The target was an EF-hand domain-containing protein from Boreoeutheria: MDHSNIVSMFEMMDTSNKGTISFVQYREGLKTLGLLNEDEVLKDDGHAITLEKFRAEVCIRPASPQAFARKF

The starting binder was an antibody Fv: VH: QVQLVESGPEMRKPGESLKISCKTSGYTSTDYFIAWVRQLPGKGLQWMGIILPSSSIKRYHPSVQGHVTMSTDSSLTTAYLQWSSLKASDTGIYYCARTDVSSSRGLQFDSWGQGTLVTVSS VL: DIQLTQSPDSLAVSLGERATINCKSSQSLYDSFFGQNALAWYQHKSGQPPKLLFFWASNRASGVSDRFSGSGSGTDFTLTIDNLQAEDVALYYCQHYLNFSYNFGQGTKLEIK

Modelled complex:
Amino acid sequence: MDHSNIVSMFEMMDTSNKGTISFVQYREGLKTLGLLNEDEVLKDDGHAITLEKFRAEVCIRPASPQAFARKF
Amino acid sequence: QVQLVESGPEMRKPGESLKISCKTSGYTSTDYFIAWVRQLPGKGLQWMGIILPSSSIKRYHPSVQGHVTMSTDSSLTTAYLQWSSLKASDTGIYYCARTDVSSSRGLQFDSWGQGTLVTVSS
Amino acid sequence: DIQLTQSPDSLAVSLGERATINCKSSQSLYDSFFGQNALAWYQHKSGQPPKLLFFWASNRASGVSDRFSGSGSGTDFTLTIDNLQAEDVALYYCQHYLNFSYNFGQGTKLEIK
């Protein structure tokens, strides 16, 4: 996923334009992109997620084979 | 104050297992990768990998992929580096460091542990 | 994989003079997300952890003397130490941090002539 698509997705979730998204939005964003394994549990530390952190998660994670196949 | 405190020096024989630790404090651990960096005798600094405590996502340098494992504890404040089977060539100093992932301040290693000496010999 | 090559491997410079250390990367270090060159410099003295000197090529880290300067872009970067002092004797490393990879150069040993 290129960085413009990452920024666009983040901006759609950040409807209040705060520069952060909630943990729930972050987790659902990773799921939507096929980057969260079904067995994986993300740990919520209570802090809002910045664009930079969302980008890091998206860039490092391999796409799941099932999610990639559905995006064709 | 930001602190990364590593476990003490270790002596082992080839083939033995080892787990060393890096305990972090004074900052939000989920905003930073923990990186491991080693210095082998007569060599420079070598990046080994990064781990993000909040997601357990890991990335290893190819030279150590499959040879070491990184992990964190349930509190997300202690990072571990472990070998299932040490080699004599693993002898060296192992540092942990942090790198910011939650801001535009930079991705450099801005804070370091004191280093752990690992000696592997027959 | 991005390789960093430093030059020289070692140098000796008289007190009060200028030391210059170069770092060349096999690829551009420009990070389009941050709009900056993803390069850092470190000082490493025996018995201590490495100390950050510069990030984004030219941004001085807190507590670093203004005798030090970092410059360069793309593939060519320079660390300069003016008015060399005895406490500047150390190993110096460049490091890139592009695309979640963090390779160091091989290091440069700086000594007093």

The site centred on the target's helical stretch from Leu51 to Ile60, with neighbouring loop residues such as Lys43, Asp45 and Arg61. Heavy-chain CDR-H2 faced target Glu57, Ile60 and Arg61, CDR-H3 hydrogen-bonded to Thr50 and Lys53, and light-chain phenylalanines lay along the helix. Numbering is sequential along each chain rather than by an antibody scheme. Nothing here was measured: structures and binding effects alike are computational predictions.

## Mutant 1: heavy-chain S54D

One would expect S54D to bind far more weakly than the starting design. Heavy-chain Ser54, in CDR-H2, had only grazed target Leu42, Lys43, Lys53 and Glu57. The mutant gave no reliable complex, so repulsion between the new carboxylate and Glu57 is only an inference.

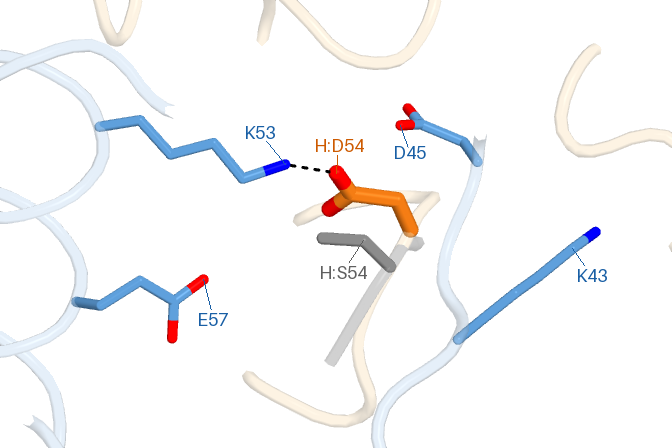
Heavy-chain S54D, with the old side chain in gray, the new one in orange, and target Lys43, Asp45, Lys53 and Glu57 in blue. Throughout, dashed lines are the polar contacts of just the one model drawn; only those that persist from model to model count as bonds in the text.

## Mutant 2: heavy-chain I57K

Introducing I57K gave much looser predicted binding. Heavy-chain Ile57, also in CDR-H2, had rested against target Ile60 and Arg61, and the mutant could not be placed with confidence. Lysine plausibly gave up hydrophobic packing while bringing a positive charge near Arg61.

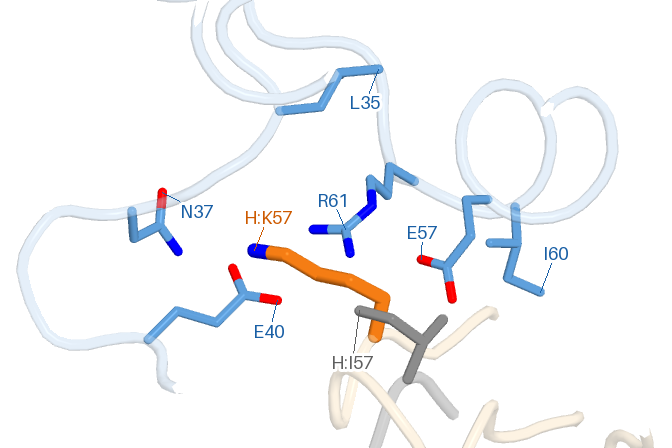
Heavy-chain I57K beside target Glu40, Glu57, Ile60 and Arg61.

## Mutant 3: heavy-chain L52S

The L52S mutation greatly boosted predicted affinity, and this became the working design. Heavy-chain Leu52 had pressed a nonpolar side chain against target Glu57, whereas serine hydrogen-bonded to it. Heavy-chain Ser54 also gained a bond to Glu57, and heavy-chain Phe33 settled onto Ala56 and Glu57, although light-chain Phe100 lost its packing against Arg55 and Ile60. The smaller, polar residue probably let CDR-H2 surround the carboxylate with hydroxyls, offsetting the cost of taking a charge out of water.

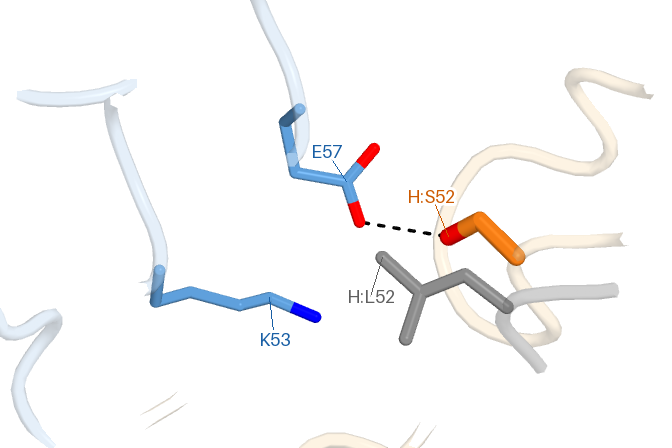
Heavy-chain L52S with target Lys53 and Glu57.

## Mutant 4: heavy-chain I50W+S54N+S55F

The prediction placed I50W+S54N+S55F below the working design. In CDR-H2, Trp50 packed against target Ile60, which isoleucine had hardly reached, and Phe55 lay against target Tyr26, Leu42 and Glu57. However, both replaced serines had hydrogen-bonded to Glu57, and heavy-chain Ser54 had also bonded to Lys53 and the Lys43 backbone; Asn54 merely brushed Lys43. The added packing apparently did not repay the lost polar contacts, though no single mutation can be blamed.

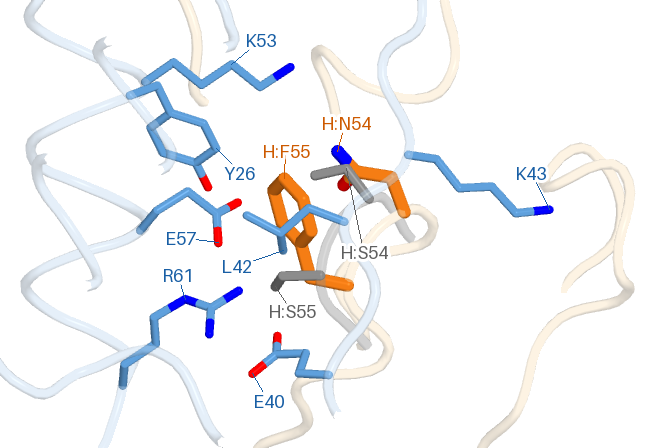
Heavy-chain S55F and S54N among target Tyr26, Leu42, Lys43, Lys53 and Glu57.

## Mutant 5: heavy-chain S54G+S103A, light-chain F33L

The mutant combining heavy-chain S54G+S103A with light-chain F33L was predicted to perform far worse than the working design. No dependable complex emerged. Glycine removed the heavy-chain hydroxyl that had bonded to target Lys53 and Glu57, and leucine replaced a CDR-L1 ring that had covered target His3, Val7, Leu51, Glu52 and Arg55. Either loss could have mattered, while heavy-chain Ser103 had only skimmed Glu52.

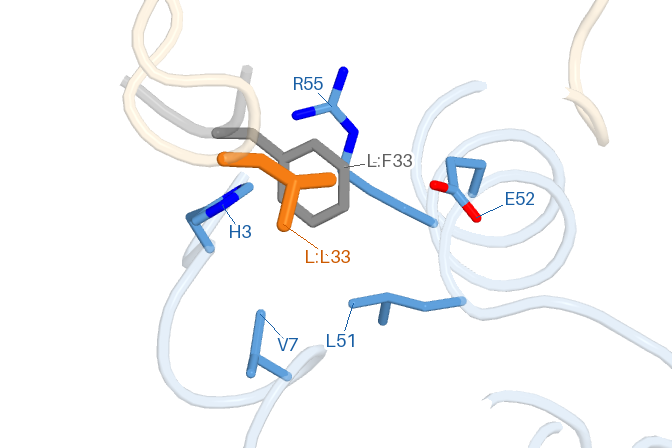
Light-chain F33L with target His3, Val7, Leu51, Glu52 and Arg55.

## Mutant 6: heavy-chain F33L+S54A+S103L

One would expect F33L+S54A+S103L to bind far more weakly than the working design. Its placement was uncertain, leaving only the old contacts as clues. Heavy-chain Phe33, in CDR-H1, had spanned target Ala56, Glu57 and Ile60, a surface leucine may cover less well. Alanine could not supply the side-chain hydrogen bonds of heavy-chain Ser54, and the part played by S103L was unclear.

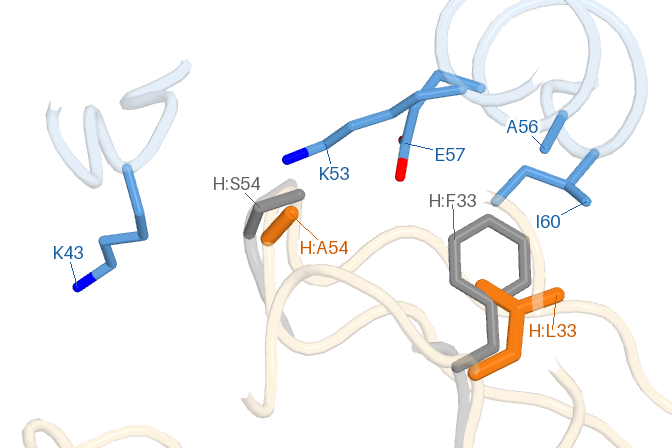
Heavy-chain S54A and F33L near target Lys53, Ala56, Glu57 and Ile60.

## Mutant 7: heavy-chain S55G

With S55G introduced, modelled binding became much looser. Heavy-chain Ser55 had hydrogen-bonded to target Glu57, and without it no convincing pose was found. As a lone mutation, this suggested that the hydroxyl mattered, although glycine may also have made the loop too flexible.

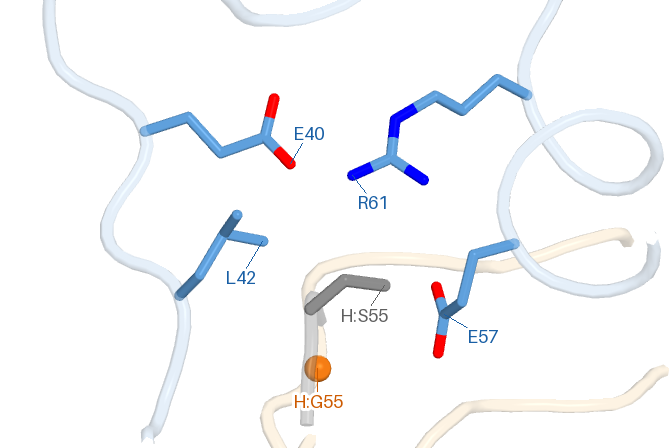
Heavy-chain S55G laid onto the earlier design's pose, with target Glu40, Leu42, Glu57 and Arg61.

## Mutant 8: heavy-chain S52Y+S54Y, light-chain D31Q

For heavy-chain S52Y+S54Y with light-chain D31Q, predicted binding deteriorated sharply. Both serines had bonded to target Glu57, and light-chain Asp31 had formed a salt bridge with Arg55. Tyrosine keeps a hydroxyl but holds it much farther out, probably too far for this spot, and glutamine lacks aspartate's charge. There was no trustworthy structure to check either idea.

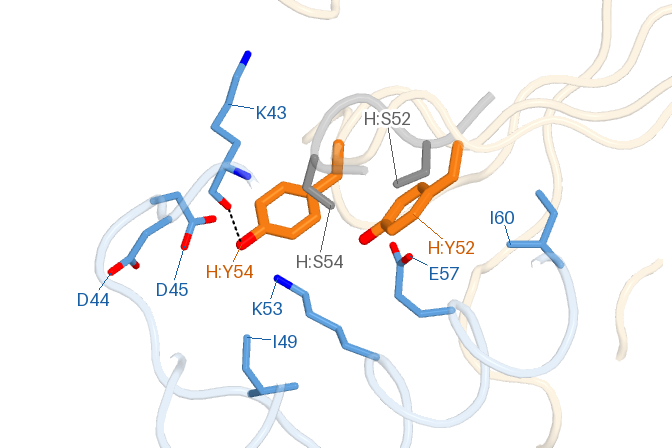
Heavy-chain S54Y and S52Y with target Lys43, Asp45, Lys53, Glu57 and Ile60.

## Mutant 9: heavy-chain I57Q+S103R+S104P

The I57Q+S103R+S104P mutations raised predicted affinity and joined L52S in the working design. Heavy-chain Gln57 kept isoleucine's packing against target Ile60 and Arg61 while adding a hydrogen bond to Glu40. In CDR-H3, Pro104 packed against target Glu52, which serine had scarcely touched, and may have stiffened the loop. Heavy-chain Arg103, like the serine before it, only grazed Glu52. The gain belonged to the set, since none was tried alone.

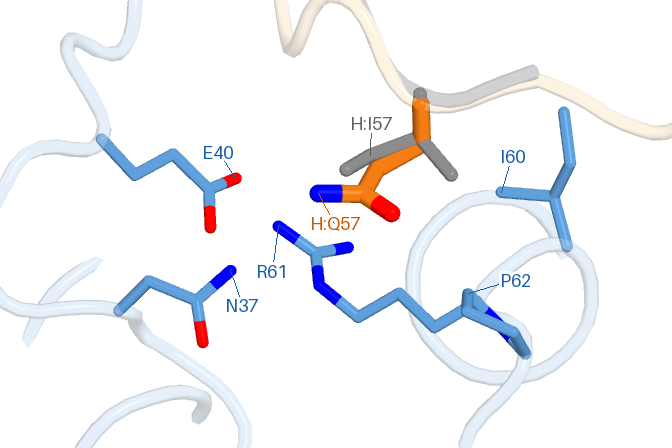
Heavy-chain I57Q beside target Asn37, Glu40, Ile60, Arg61 and Pro62.

## Mutant 10: light-chain D31L

The calculation put D31L far below the working design. Light-chain Asp31, in CDR-L1, had paired its charge with target Arg55, while leucine made only glancing contact. This single change pointed to the salt bridge as an important anchor beside the light chain's aromatic contacts.

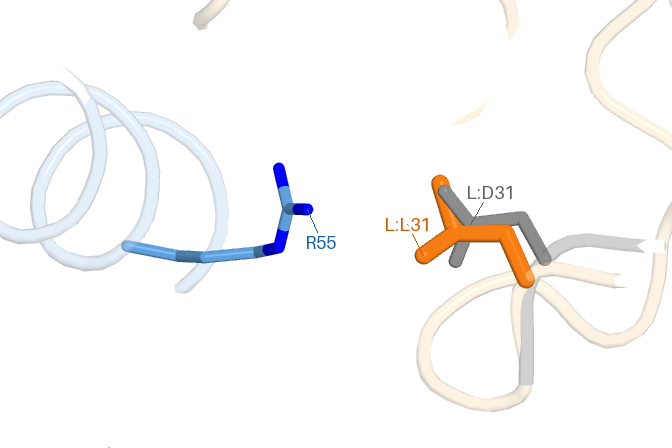
Light-chain D31L facing target Arg55.

## Mutant 11: heavy-chain F33Y

The F33Y mutant was predicted to perform on par with the working design, and it was not carried forward. Heavy-chain Tyr33 retained the packing against target Ala56, Glu57 and Ile60, and added hydrogen bonds to the Glu57 side chain and the Ala56 and Glu57 backbones. Meanwhile, heavy-chain Ser54 lost its bond to Glu57, so the gains and the loss may have cancelled.

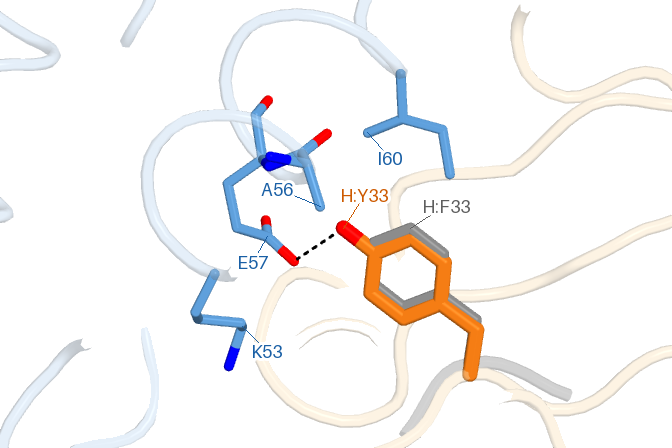
Heavy-chain F33Y with target Lys53, Ala56, Glu57 and Ile60.

## Mutant 12: heavy-chain S54D revisited

One would expect S54D, now made in the updated working design, to bind far more weakly. Heavy-chain Ser54 had by this point been bonding to target Lys53, Glu57 and the Lys43 backbone, and the mutant again lacked a credible pose. Aspartate might seem a good partner for Lys53, but both attempts suggested that repulsion from Glu57 dominated.

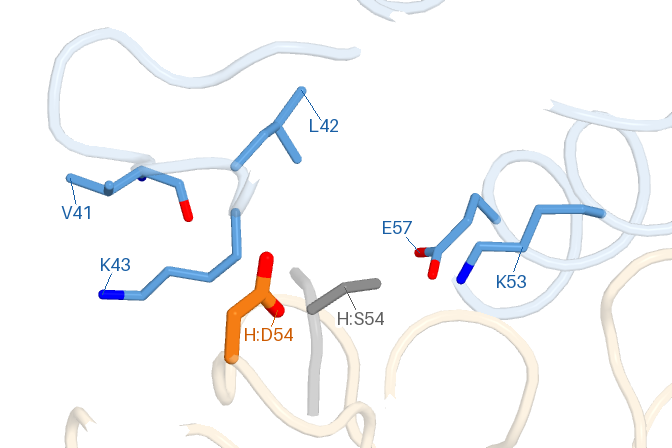
Heavy-chain S54D laid onto the earlier design's pose, near target Lys43, Lys53 and Glu57.

## Mutant 13: heavy-chain V101L

Introducing V101L loosened predicted binding considerably. Heavy-chain Val101, in CDR-H3, had packed against target Ala56 and shared a backbone-to-backbone hydrogen bond with Lys53; leucine kept only the packing. Heavy-chain Pro104 also came off Glu52, heavy-chain Arg59 lost its bond to the Ile60 backbone, and heavy-chain Asp31 ended up near the like-charged target Asp45. The longer side chain seemingly shifted the fit well beyond its own position.

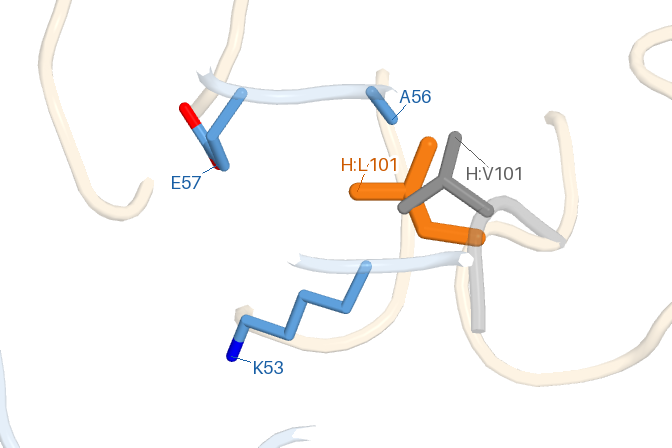
Heavy-chain V101L against target Lys53, Ala56 and Glu57.

## Mutant 14: heavy-chain S54G+Q57I+S102N

With S54G+Q57I+S102N, computed binding deteriorated greatly versus the working design. Heavy-chain Gly54 preserved the backbone bond to target Lys43 but lost those to Lys53 and Glu57. Heavy-chain Ile57 packed against Glu40 instead of hydrogen-bonding to it. Heavy-chain Asn102 added a side-chain bond to Thr50, apparently too little to make up for the losses.

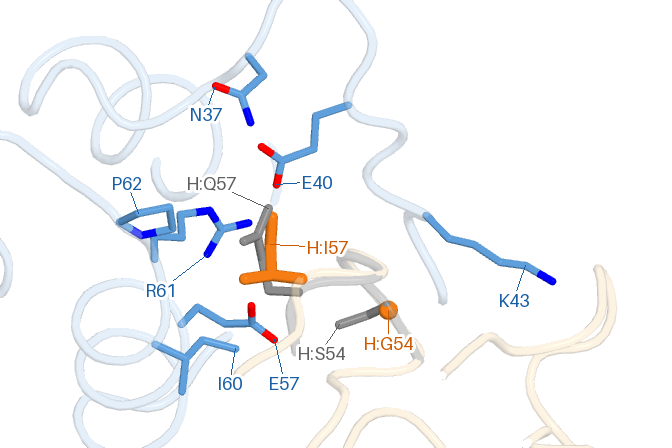
Heavy-chain Q57I and S54G with target Glu40, Lys43, Glu57, Ile60 and Arg61.

## Mutant 15: heavy-chain Q57R+K58A+S102G

The Q57R+K58A+S102G mutations severely compromised predicted affinity. Heavy-chain Arg57 gained a salt bridge with target Glu40 and a bond to the Leu35 backbone, but left Ile60 and sat close to the positive Arg61. As with lysine earlier, repulsion was a plausible cause. Heavy-chain Ala58 still barely reached Ile60 and Gly102 kept the backbone bond to Thr50, yet either could have altered its loop.

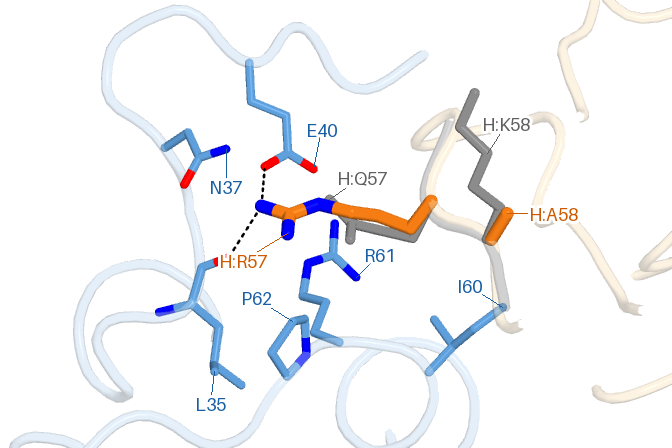
Heavy-chain Q57R and K58A beside target Leu35, Glu40, Ile60 and Arg61.

## Mutant 16: heavy-chain I51L

Modelling placed I51L level with the working design, which stayed unchanged. Although heavy-chain position 51 lies in CDR-H2, neither isoleucine nor leucine made a lasting contact with the target, which probably explains why this conservative swap was tolerated.

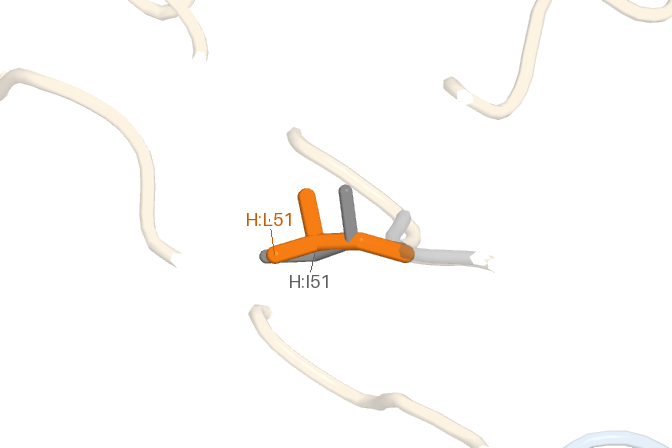
Heavy-chain I51L, with no target residue close enough to be drawn.

## Mutant 17: heavy-chain F33Y+S55K, light-chain F100E

The mutant pairing heavy-chain F33Y+S55K with light-chain F100E was predicted to perform far worse than the working design. It yielded no reliable pose. Since F33Y alone had been neutral, suspicion fell on the others. Lysine replaced a compact hydrogen-bond partner of target Glu57, and glutamate put a charge in CDR-L3 where phenylalanine had covered the largely nonpolar target residues Ala56, Cys59 and Ile60.

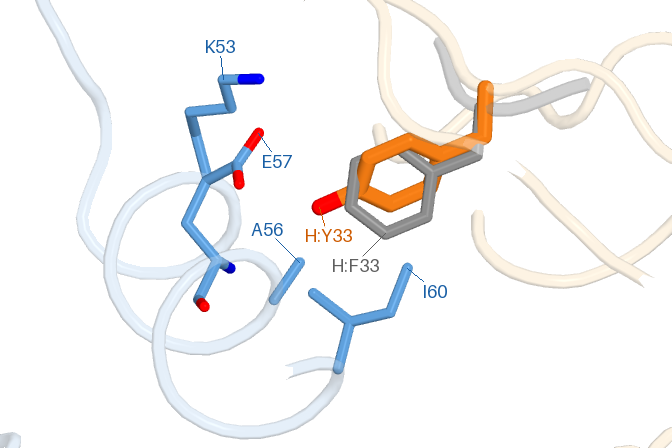
Heavy-chain F33Y laid onto the earlier design's pose, with target Lys53, Ala56, Glu57 and Ile60.

## What the predictions favored

The best design overall was mutant 9, carrying heavy-chain L52S+I57Q+S103R+S104P: VH: QVQLVESGPEMRKPGESLKISCKTSGYTSTDYFIAWVRQLPGKGLQWMGIISPSSSQKRYHPSVQGHVTMSTDSSLTTAYLQWSSLKASDTGIYYCARTDVSRPRGLQFDSWGQGTLVTVSS VL: DIQLTQSPDSLAVSLGERATINCKSSQSLYDSFFGQNALAWYQHKSGQPPKLLFFWASNRASGVSDRFSGSGSGTDFTLTIDNLQAEDVALYYCQHYLNFSYNFGQGTKLEIK

It was predicted to bind far better than the start, with moderate confidence in the modelled interface.

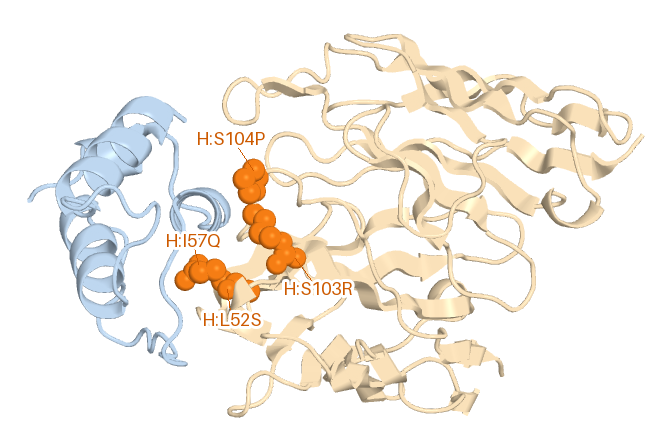
The whole final complex, with the target in pale blue, the binder in pale orange and side chains that differ from the start as orange spheres.

Above all, the predictions favored small hydroxyl side chains around target Glu57, supplied by heavy-chain Ser52, Ser54 and Ser55. They also favored an acid at light-chain 31 for target Arg55, and a compact valine at heavy-chain 101 beside Lys53 and Ala56. Aromatic rings at heavy-chain 33 and light-chain 33, 34 and 100 covered the helix, though their individual importance was not isolated. Heavy-chain Gln57, reaching target Glu40, and Pro104, resting on Glu52, were favored as a set with Arg103.

The changes to avoid were bulk, charge or loss of a hydroxyl in the serine cluster, a positive charge at heavy-chain 57 beside target Arg61, a longer side chain at heavy-chain 101, and removal of the light-chain salt bridge. New contacts brought no predicted gain when they came at the expense of the serines' hydrogen bonds to target Glu57.